Side-chain preferences of an antibody Fv directed at NapD

NapD, here from Betaproteobacteria, is a small chaperone involved in the maturation of periplasmic nitrate reductase. The binder is an antibody Fv with one heavy and one light variable domain.

Target sequence: MNIFSMVIRAVPDHMEDVKAAVLAVPGVELHLEHEGRLIITIEDVPGVRSSDLLKQIQDIPHIASATLAYEYCDEEMPPPPSVKSKKSEERLS

Starting design: VH: QVQLVQSGAEVKKPGASVKVSCKAFGYTFTDSPIHWVRQAPGQGLEWVGWILPDRGATNYAQKFQGRVTMTRDTSISTAYMELSRLRSDDTAVYYCARFEMIWLKFDIWGQGTMVTVSS VL: DIQMTQSPSSVSASVGDRVTIACRASESVHAELNWYQQRPGKAPQLLIYAADSLESGVPSRFSGSGSGTDFTLTINSLQPEDFATYYCQQAEQQPTTFGGGTKLEIK

Folding the sequences together gives this model.
């Protein structure tokens, strides 16, 4: 199973639209939302290549940037990496 | 306090291996990637690779493929970088750094480990 | 890989001066650009992240600007402790890459 960890930055004033569209993509899990940034993972789903899921994310309107932080293959569903960041860091802009 | 503490300086001969440690304090070691960056004397910063401590997954710069191995021991919150078949141009200070995922930044650096390779 | 080019490679300035250091990316990194200070014999320290955001504990005389491919670090009212080398680093694309550094010498 391939797992991608990504940081998605939404164009200002479009955070809710981008979030809704990102979460509609199969295999996506939201781990943190902070000041216009979403930390997500994308996992393989039956019958869909993870590269096709990445393309669906990249094609969402009003994404300012989409950064692939890391990619790995795992035989089991791993815990997401960034739980501490959600709890410990908040920045107002 | 959040910090990364590295092992002490090493002097090696060409052809040997070195293993540098990087121990994390004050945060959950498995939550953040650890990157390794080196700096030859008087030179800039050169990325070596990263390890994901929760899975042990790694990624190495092409120049180090086949010579570098990054590992970790989660029970003691420690990352390791081993570089084999050392040569004189591997002389450098080796840093570990925590990669903060929200802002994609190196917010905490180890103090550095000088590795000297000489005959 | 994204190439990062810094200029100048070195600069001499006096205490109280304003200094500007440039960093150019070979392709857009949007705002995913960080700045580090390295004092002689020390590890790098984060100054600026996301192009223009000041890291906690960094003096307000440091500021960053830019987006896309062209970025600047500005030090207003240079202090003696600012003698150091400065590096930019892009975080847009793996592998992350650093600029070649700018050495700031205090006259």
């Amino acid at each position: 199973m391939n797992i991608f960890s990504m940081v998605i930055r939404a164009v200002p004033d479009h955070m809710e639209d981008v979030k809704a569209a990102v979460l509609a993509v199969p295999g996506v899990e939201l781990h943190l939302e902070h000041e216009g940034r979403l930390i997500i993972t994308i996992e393989d789903v039956p019958g869909v290549r993870s590269s096709d899921l990445l393309k669906q994310i990249q094609d969402i309107p009003h994404i300012a940037s989409a950064t692939l932080a890391y990619e790995y293959c795992d035989e089991e569903m791993p815990p997401p990496p960034s739980v501490k960041s959600k709890k410990s860091e908040e920045r107002l802009s | 306090q959040v910090q990364l503490v590295q092992s002490g300086a090493e002097v090696k001969k060409p052809g040997a291996s070195v293993k540098v440690s990087c121990k994390a304090f004050g945060y959950t070691f498995t939550d953040s990637p650890i990157h390794w960056v080196r700096q030859a004397p008087g030179q800039g910063l050169e990325w070596v690779g990263w390890i994901l401590p929760d899975r042990g997954a790694t990624n190495y710069a092409q120049k180090f493929q086949g010579r570098v191995t990054m590992t970790r021991d989660t029970s003691i919150s420690t990352a390791y970088m081993e570089l084999s078949r050392l040569r004189s141009d591997d002389t450098a200070v080796y840093y570990c750094a925590r990669f903060e995922m929200i802002w994609l930044k190196f917010d905490i650096w180890g103090q550095g480990t000088m590795v000297t390779v000489s005959s | 890989d994204i190439q990062m080019t810094q200029s100048p490679s070195s600069v001499s300035a006096s205490v109280g001066d304003r200094v500007t250091i440039a960093c150019r990316a070979s392709e857009s990194v949007h705002a995913e650009l960080n700045w580090y200070q390295q004092r002689p014999g020390k590890a790098p320290q984060l100054l600026i992240y996301a192009a223009d955001s000041l890291e906690s504990g960094v003096p307000s005389r440091f500021s960053g600007s830019g987006s896309g491919t062209d970025f600047t670090l500005t030090i207003n009212s240079l202090q003696p402790e600012d003698f150091a080398t400065y590096y930019c680093q892009q975080a847009e694309q793996q592998p992350t890459t650093f600029g070649g550094g700018t050495k700031l010498e205090i006259k």

The site on NapD lies almost entirely in β-strands. It offers aliphatic side chains (Val7, Leu32, Ile39), two arginines (Arg9, Arg37), and a stretch from Ala64 to Asp74 that includes Ser65, Thr67, Tyr70 and Tyr72. Binder residues are identified below as heavy or light, and numbering is sequential along each chain, following no antibody scheme. Each mutant is built on the best design so far, the incumbent, and compared with it. Every structure and outcome described here is a computational prediction, and none has been measured.

1. The first mutant has phenylalanine in place of heavy Trp103, a CDR-H3 residue resting against His34, Glu35 and Arg37 of NapD. Its predicted affinity, set against the starting design, comes out about even. Phenylalanine reaches the same residues, which suggests that a smaller aromatic ring covers this patch adequately. The starting design remains the incumbent.

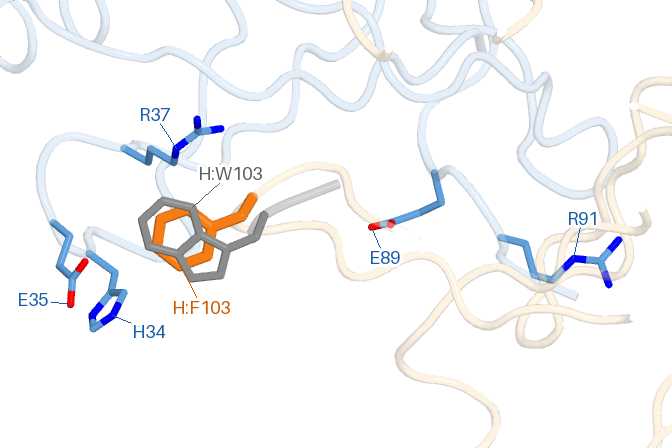
Phenylalanine (orange) in place of heavy Trp103 (gray), with NapD residues including His34, Glu35 and Arg37 in blue. Each close-up shows one of several predicted models, with close polar atoms joined by dashes; a bond that most other predictions lack is treated as absent in the text.

2. This mutant combines tyrosine in place of heavy Arg55 (CDR-H2) with leucine in place of light Ala91 (CDR-L3). The arginine lies against NapD Tyr72 and forms a salt bridge with Asp74, while the alanine only grazes Thr67. With these swaps, the Fv likely ranks below the incumbent as a binder. No reliable bound arrangement emerges. Either the lost charge pair or crowding by leucine could be responsible.

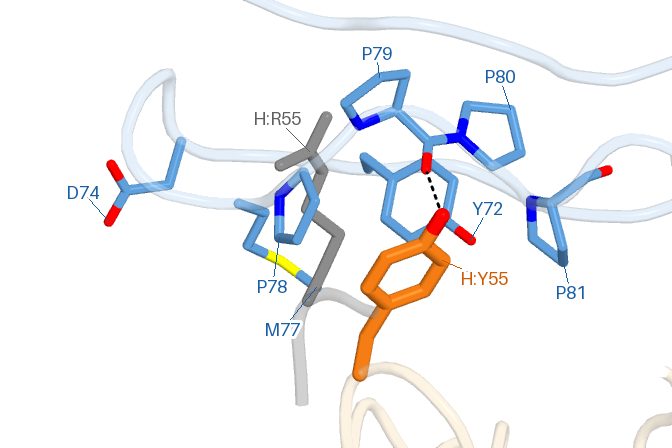
Tyrosine in place of heavy Arg55, with NapD residues including Tyr72 and Asp74.

3. Glutamate stands in place of light Tyr49, a framework residue without consistent target contact. The predicted affinity conferred by this swap trails that of the incumbent. The mutant cannot be placed on NapD with confidence, and the tyrosine's contacts offer no explanation.

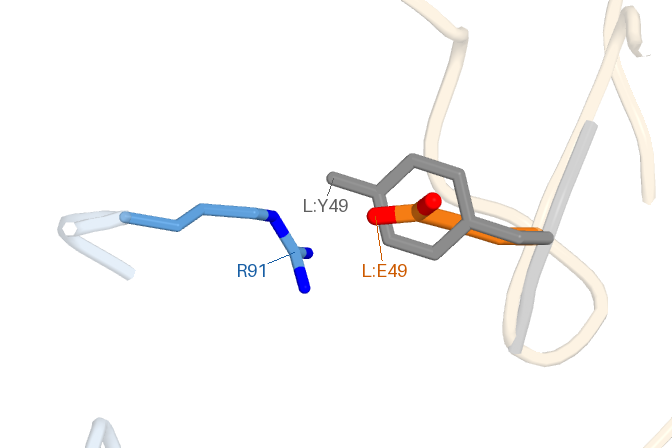
Glutamate in place of light Tyr49, overlaid on the earlier pose with NapD Arg91.

4. Glutamine stands in place of light Glu92, which sits in CDR-L3 and brushes NapD Ser65 and Thr67. The computed affinity of this mutant, set against the incumbent, comes out ahead. Glutamine hydrogen-bonds to Thr67 and the backbone of Ala66, the pose shifts, and heavy Met101 gains contact with NapD Ile39. An amide can donate hydrogen bonds where a carboxylate cannot, which probably suits this strand. The mutant becomes the incumbent.

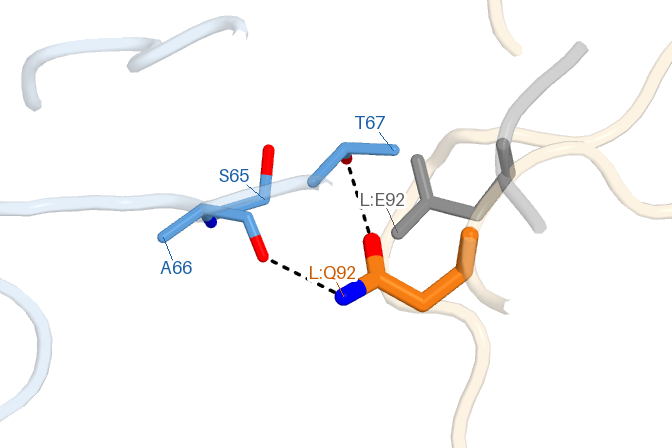
Glutamine in place of light Glu92, with NapD Ser65, Ala66 and Thr67.

5. Glycine in place of heavy Arg55 accompanies glutamate in place of heavy Ile102 (CDR-H3). The arginine engages NapD Tyr72 and Asp74; the isoleucine nestles against Leu32, His34 and Arg37, with a backbone hydrogen bond to the last. With both swaps, the Fv is expected to rank far below the incumbent. No dependable pose is found. Losing a salt bridge and pushing charge into a partly nonpolar patch are both plausible costs.

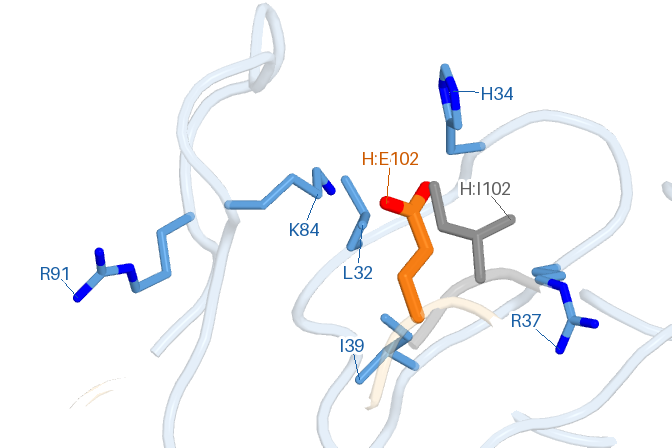
Glutamate in place of heavy Ile102, with NapD residues including Leu32, His34, Arg37 and Ile39.

6. This mutant has threonine in place of heavy Asp31 (CDR-H1) and aspartate in place of light Glu32 (CDR-L1). Heavy Asp31 has no lasting target contact, whereas light Glu32 forms salt bridges with NapD Arg9 and Arg37 and a hydrogen bond with Ser65. The modelled affinity trails that of the incumbent. In a shifted pose, light Asp32 bonds to Thr67 and bridges neither arginine. Heavy Trp50 gains contact with NapD Tyr72 and light Gln94 with Tyr70, while heavy Trp103 leaves Glu35 and light His30 leaves Ser65. Aspartate may be too short for the arginines, although its effect is not isolated.

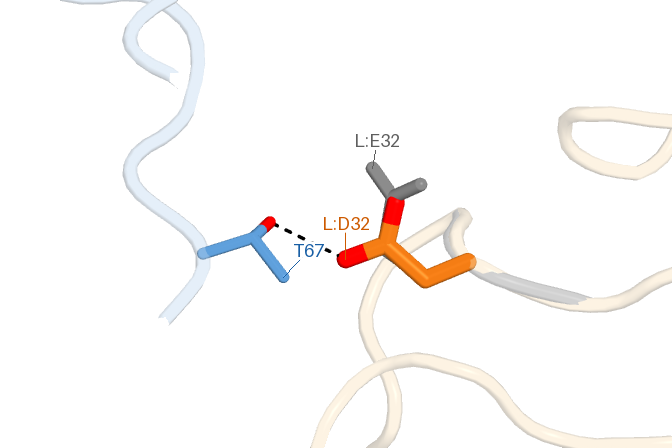
Aspartate in place of light Glu32, with NapD Thr67 and the earlier binder overlaid on the new pose.

7. Lysine stands in place of light Glu32, the partner of NapD Arg9, Arg37 and Ser65. The predicted affinity, set against the incumbent, comes out far behind, and the bound arrangement is uncertain. A positive charge probably turns attraction to the arginines into repulsion. Together with mutant 6, this suggests that both negative charge and reach matter here.

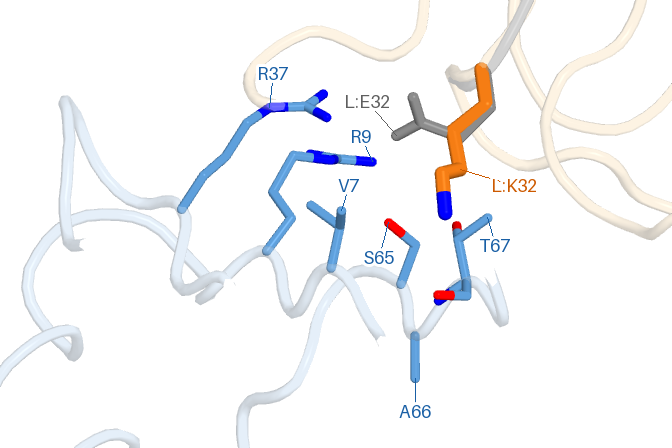
Lysine in place of light Glu32, overlaid on the earlier pose with NapD residues including Arg9, Arg37 and Ser65.

8. Proline stands in place of heavy Trp50, a CDR-H2 residue lying against NapD Tyr70. With this swap, the Fv likely ranks far below the incumbent as a binder. No trustworthy pose results. Proline removes a broad aromatic surface and a backbone hydrogen-bond donor, so it may both uncover Tyr70 and distort the local fold.

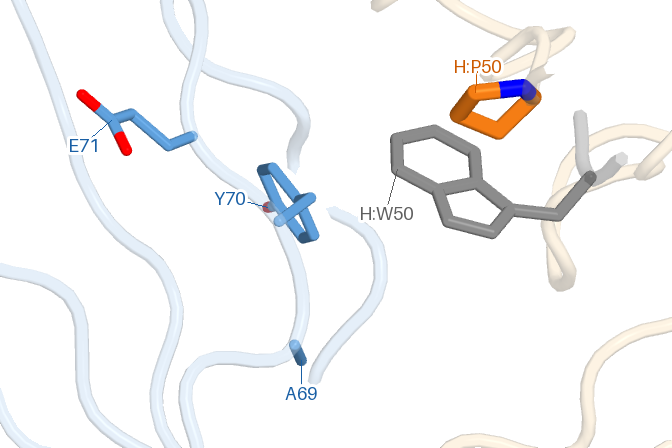
Proline in place of heavy Trp50, with NapD Ala69, Tyr70 and Glu71.

9. Lysine in place of heavy Pro33 (CDR-H1) is paired with tyrosine in place of heavy Trp50. Both original residues press against NapD Tyr70. The computed affinity conferred by the pair falls far short of the incumbent's, and the complex cannot be modelled confidently. A long charged side chain and a smaller ring could each spoil the seat for Tyr70, and this mutant cannot separate them.

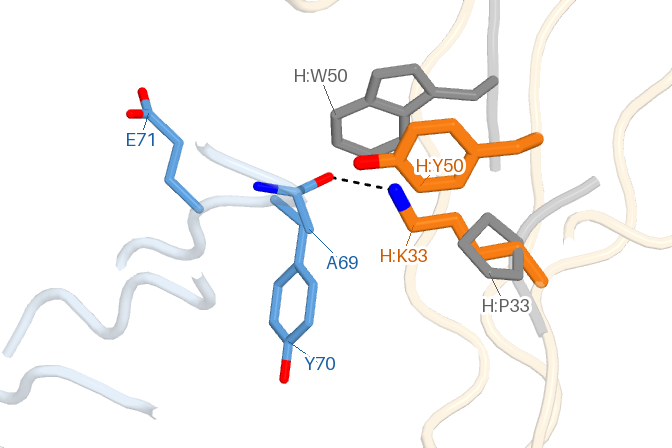
Tyrosine in place of heavy Trp50 and lysine in place of heavy Pro33, with NapD Ala69, Tyr70 and Glu71.

10. This mutant has tryptophan in place of heavy Glu100 (CDR-H3) and glutamate in place of light Gln92. Heavy Glu100 makes no consistent target contact, while light Gln92 hydrogen-bonds to NapD Ala66 and Thr67. The predicted affinity, set against the incumbent, comes out ahead. Light Glu92 again only skims Ser65 and Thr67, and the tryptophan has no regular partner on NapD, but neighbouring heavy Met101 now reaches Ser5 and Val7. Because the mutant differs from the starting design only by heavy Trp100, that residue accounts for the advance over the start, perhaps by shaping CDR-H3. Both swaps are carried forward.

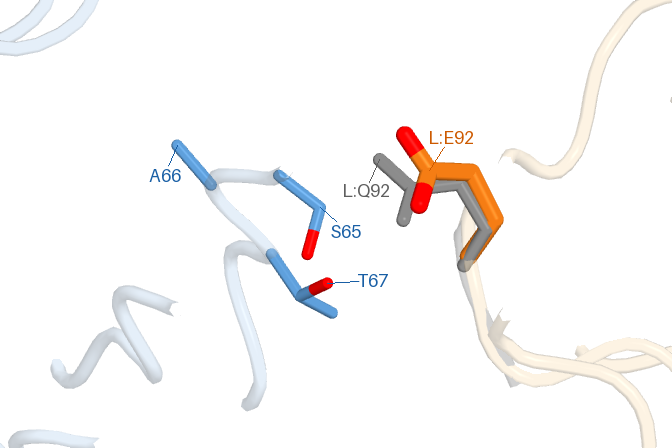
Glutamate in place of light Gln92, with NapD Ser65, Ala66 and Thr67.

11. Leucine stands in place of heavy Ile102, which now touches NapD Leu32, His34, Arg37 and Ile39 and keeps its backbone hydrogen bond to Arg37. With leucine, the Fv is predicted to rank far below the incumbent. All these contacts persist, although heavy Trp103 loses touch with His34. That loss hardly explains so large a drop. Isoleucine's branching next to the backbone may hold the loop in a shape that its isomer supports less well.

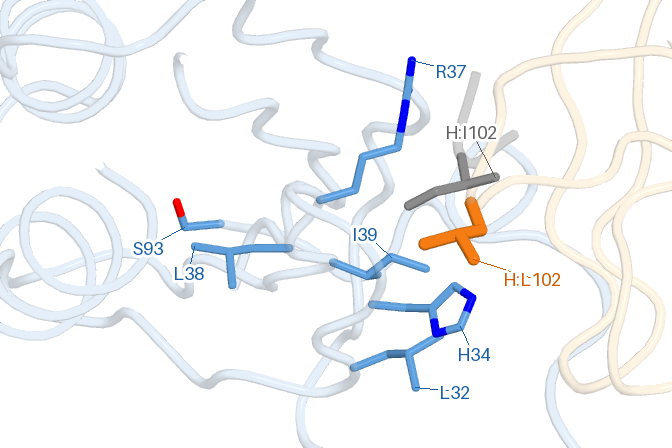
Leucine in place of heavy Ile102, with NapD residues including Leu32, His34, Arg37 and Ile39.

12. Phenylalanine stands in place of heavy Trp50, which still lies against NapD Tyr70. The expected affinity conferred by this swap trails the incumbent's by a wide margin. Phenylalanine also meets Tyr70, so the contacts alone do not account for the result. Given the proline and tyrosine mutants as well, the position probably needs the size and shape of the indole ring.

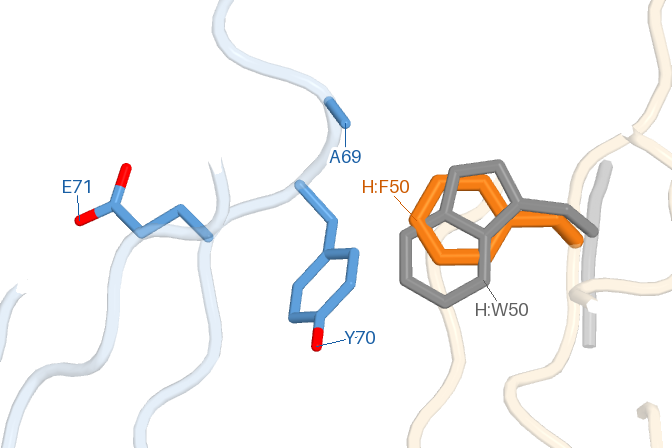
Phenylalanine in place of heavy Trp50, with NapD Ala69, Tyr70 and Glu71.

13. Valine in place of heavy Met101 (CDR-H3) accompanies glutamine in place of light Glu92. The methionine spreads over NapD Ser5, Val7, Ile39, Ala69 and Tyr70, while the glutamate brushes Ser65 and Thr67. The computed affinity, set against the incumbent, comes out ahead. The pose shifts, valine touches only Ile39, and glutamine regains its hydrogen bonds to Thr67 and the Ala66 backbone. Glutamine helped alone in mutant 4 and plausibly helps again. Valine may stiffen the loop, but its own contribution is unresolved. This mutant becomes the incumbent.

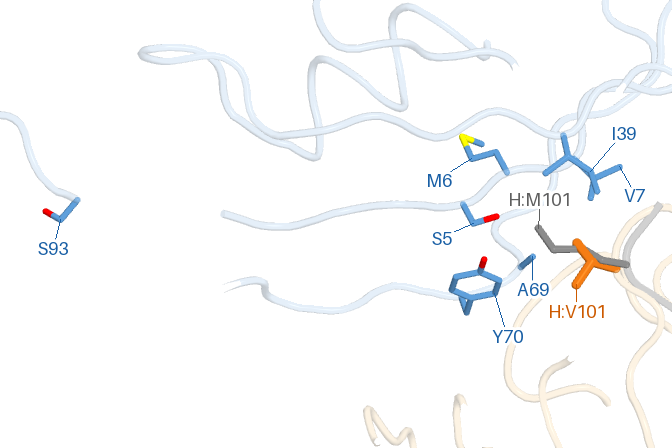
Valine in place of heavy Met101, with NapD residues including Ser5, Val7, Ile39, Ala69 and Tyr70.

14. Histidine in place of heavy Arg55 is combined with aspartate in place of heavy Leu104 (CDR-H3). The arginine engages NapD Tyr72 and Asp74, and the leucine covers Val7 and Thr67. With these swaps, the Fv likely ranks far below the incumbent as a binder, and no convincing pose appears. Shorter, mostly neutral histidine is probably a poor partner for Asp74, and aspartate would be costly to bury against Val7. Either or both could matter.

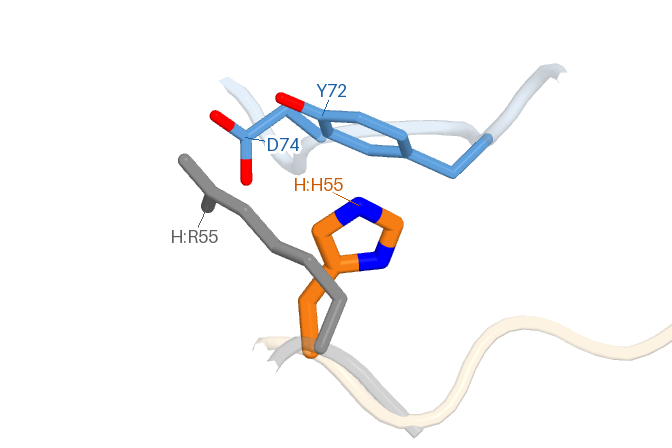
Histidine in place of heavy Arg55, overlaid on the earlier pose with NapD Tyr72 and Asp74.

15. Lysine stands in place of heavy Ser32, a CDR-H1 residue with no persistent target contact. The predicted affinity conferred by lysine falls far below that of the incumbent. Lysine finds no lasting partner on NapD either, yet heavy Pro33 loses contact with Tyr70 and heavy Ile102 with His34. The effect appears indirect, with the larger side chain perhaps displacing the surrounding loops.

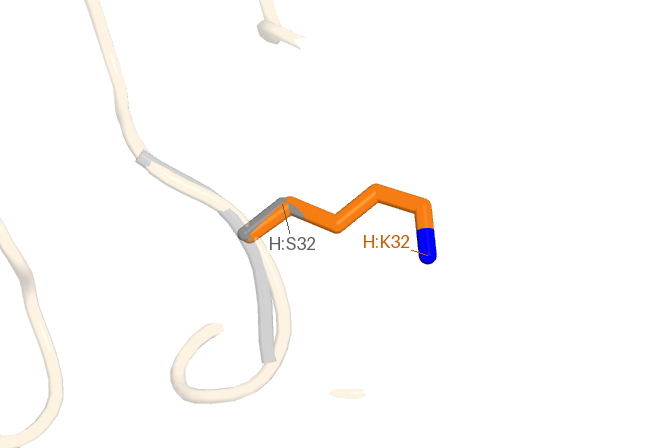
Lysine in place of heavy Ser32, with the earlier binder overlaid on the new pose and no NapD residue near enough to draw.

16. This mutant has tyrosine in place of heavy Leu52 (CDR-H2) and alanine in place of heavy Ile102. The leucine rests against NapD Tyr70 and Tyr72, and the isoleucine against Leu32, His34, Arg37 and Ile39. The modelled affinity, set against the incumbent, comes out far behind, with no reliable placement on the target. Tyrosine may crowd the target's rings and alanine may leave a cavity, but neither effect is isolated.

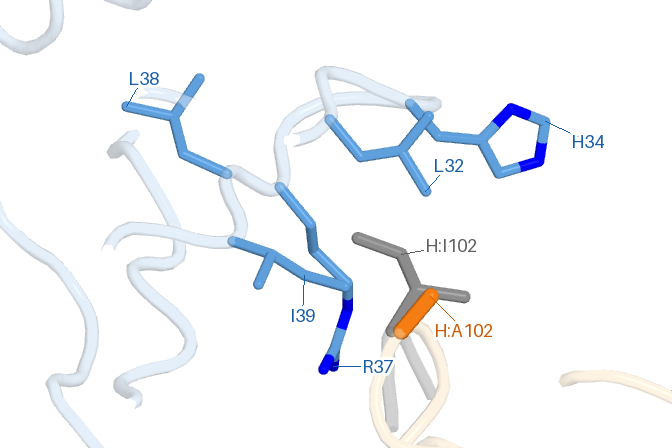
Alanine in place of heavy Ile102, overlaid on the earlier pose with NapD residues including Leu32, His34, Arg37 and Ile39.

The best design of the series is mutant 13, which differs from the start by heavy Trp100, heavy Val101 and light Gln92. It is predicted to bind far better than the starting design, and its interface is modelled with confidence.

Final design: VH: QVQLVQSGAEVKKPGASVKVSCKAFGYTFTDSPIHWVRQAPGQGLEWVGWILPDRGATNYAQKFQGRVTMTRDTSISTAYMELSRLRSDDTAVYYCARFWVIWLKFDIWGQGTMVTVSS VL: DIQMTQSPSSVSASVGDRVTIACRASESVHAELNWYQQRPGKAPQLLIYAADSLESGVPSRFSGSGSGTDFTLTINSLQPEDFATYYCQQAQQQPTTFGGGTKLEIK

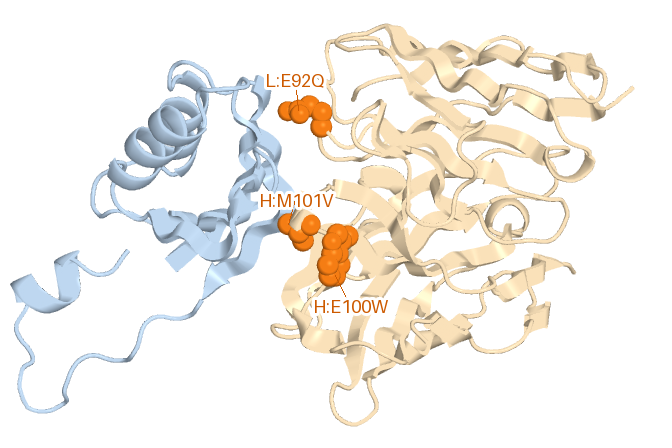
The whole final complex, with NapD in pale blue, the Fv in pale orange and the side chains that differ from the start as orange spheres.

Against NapD, the predictions favor a heavy chain that supplies closely fitted nonpolar surfaces. Heavy Pro33, Trp50, Leu52 and Ala57 seat the target's Tyr70 and Tyr72, with tryptophan strongly preferred at heavy position 50, and heavy Arg55 adds a salt bridge to Asp74. In CDR-H3, heavy Ile102 fits the patch formed by NapD Leu32, His34, Arg37 and Ile39, heavy Val101 touches Ile39, and heavy Leu104 covers Val7 and Thr67. Heavy position 103 accepts tryptophan or phenylalanine, and heavy position 100 favors tryptophan over glutamate, apparently indirectly.

From the light chain, the predictions favor polar partners. Light Glu32 offers a long acidic side chain to NapD Arg9 and Arg37, and light Gln92 offers a neutral amide to Ala66 and Thr67. Light His30 and Gln94 add hydrogen bonds to the target's backbone at Ala64 and Ala69.

The predictions disfavor reversing the charge of light Glu32, and even the conservative swaps tried at heavy Trp50 and Ile102. Mutants that replace heavy Arg55 or put an acid at heavy position 102 or 104 also rank lower, although each carries a second swap. Lysine at heavy position 32 and glutamate at light position 49 are best avoided as well, even though neither position has a regular contact with NapD.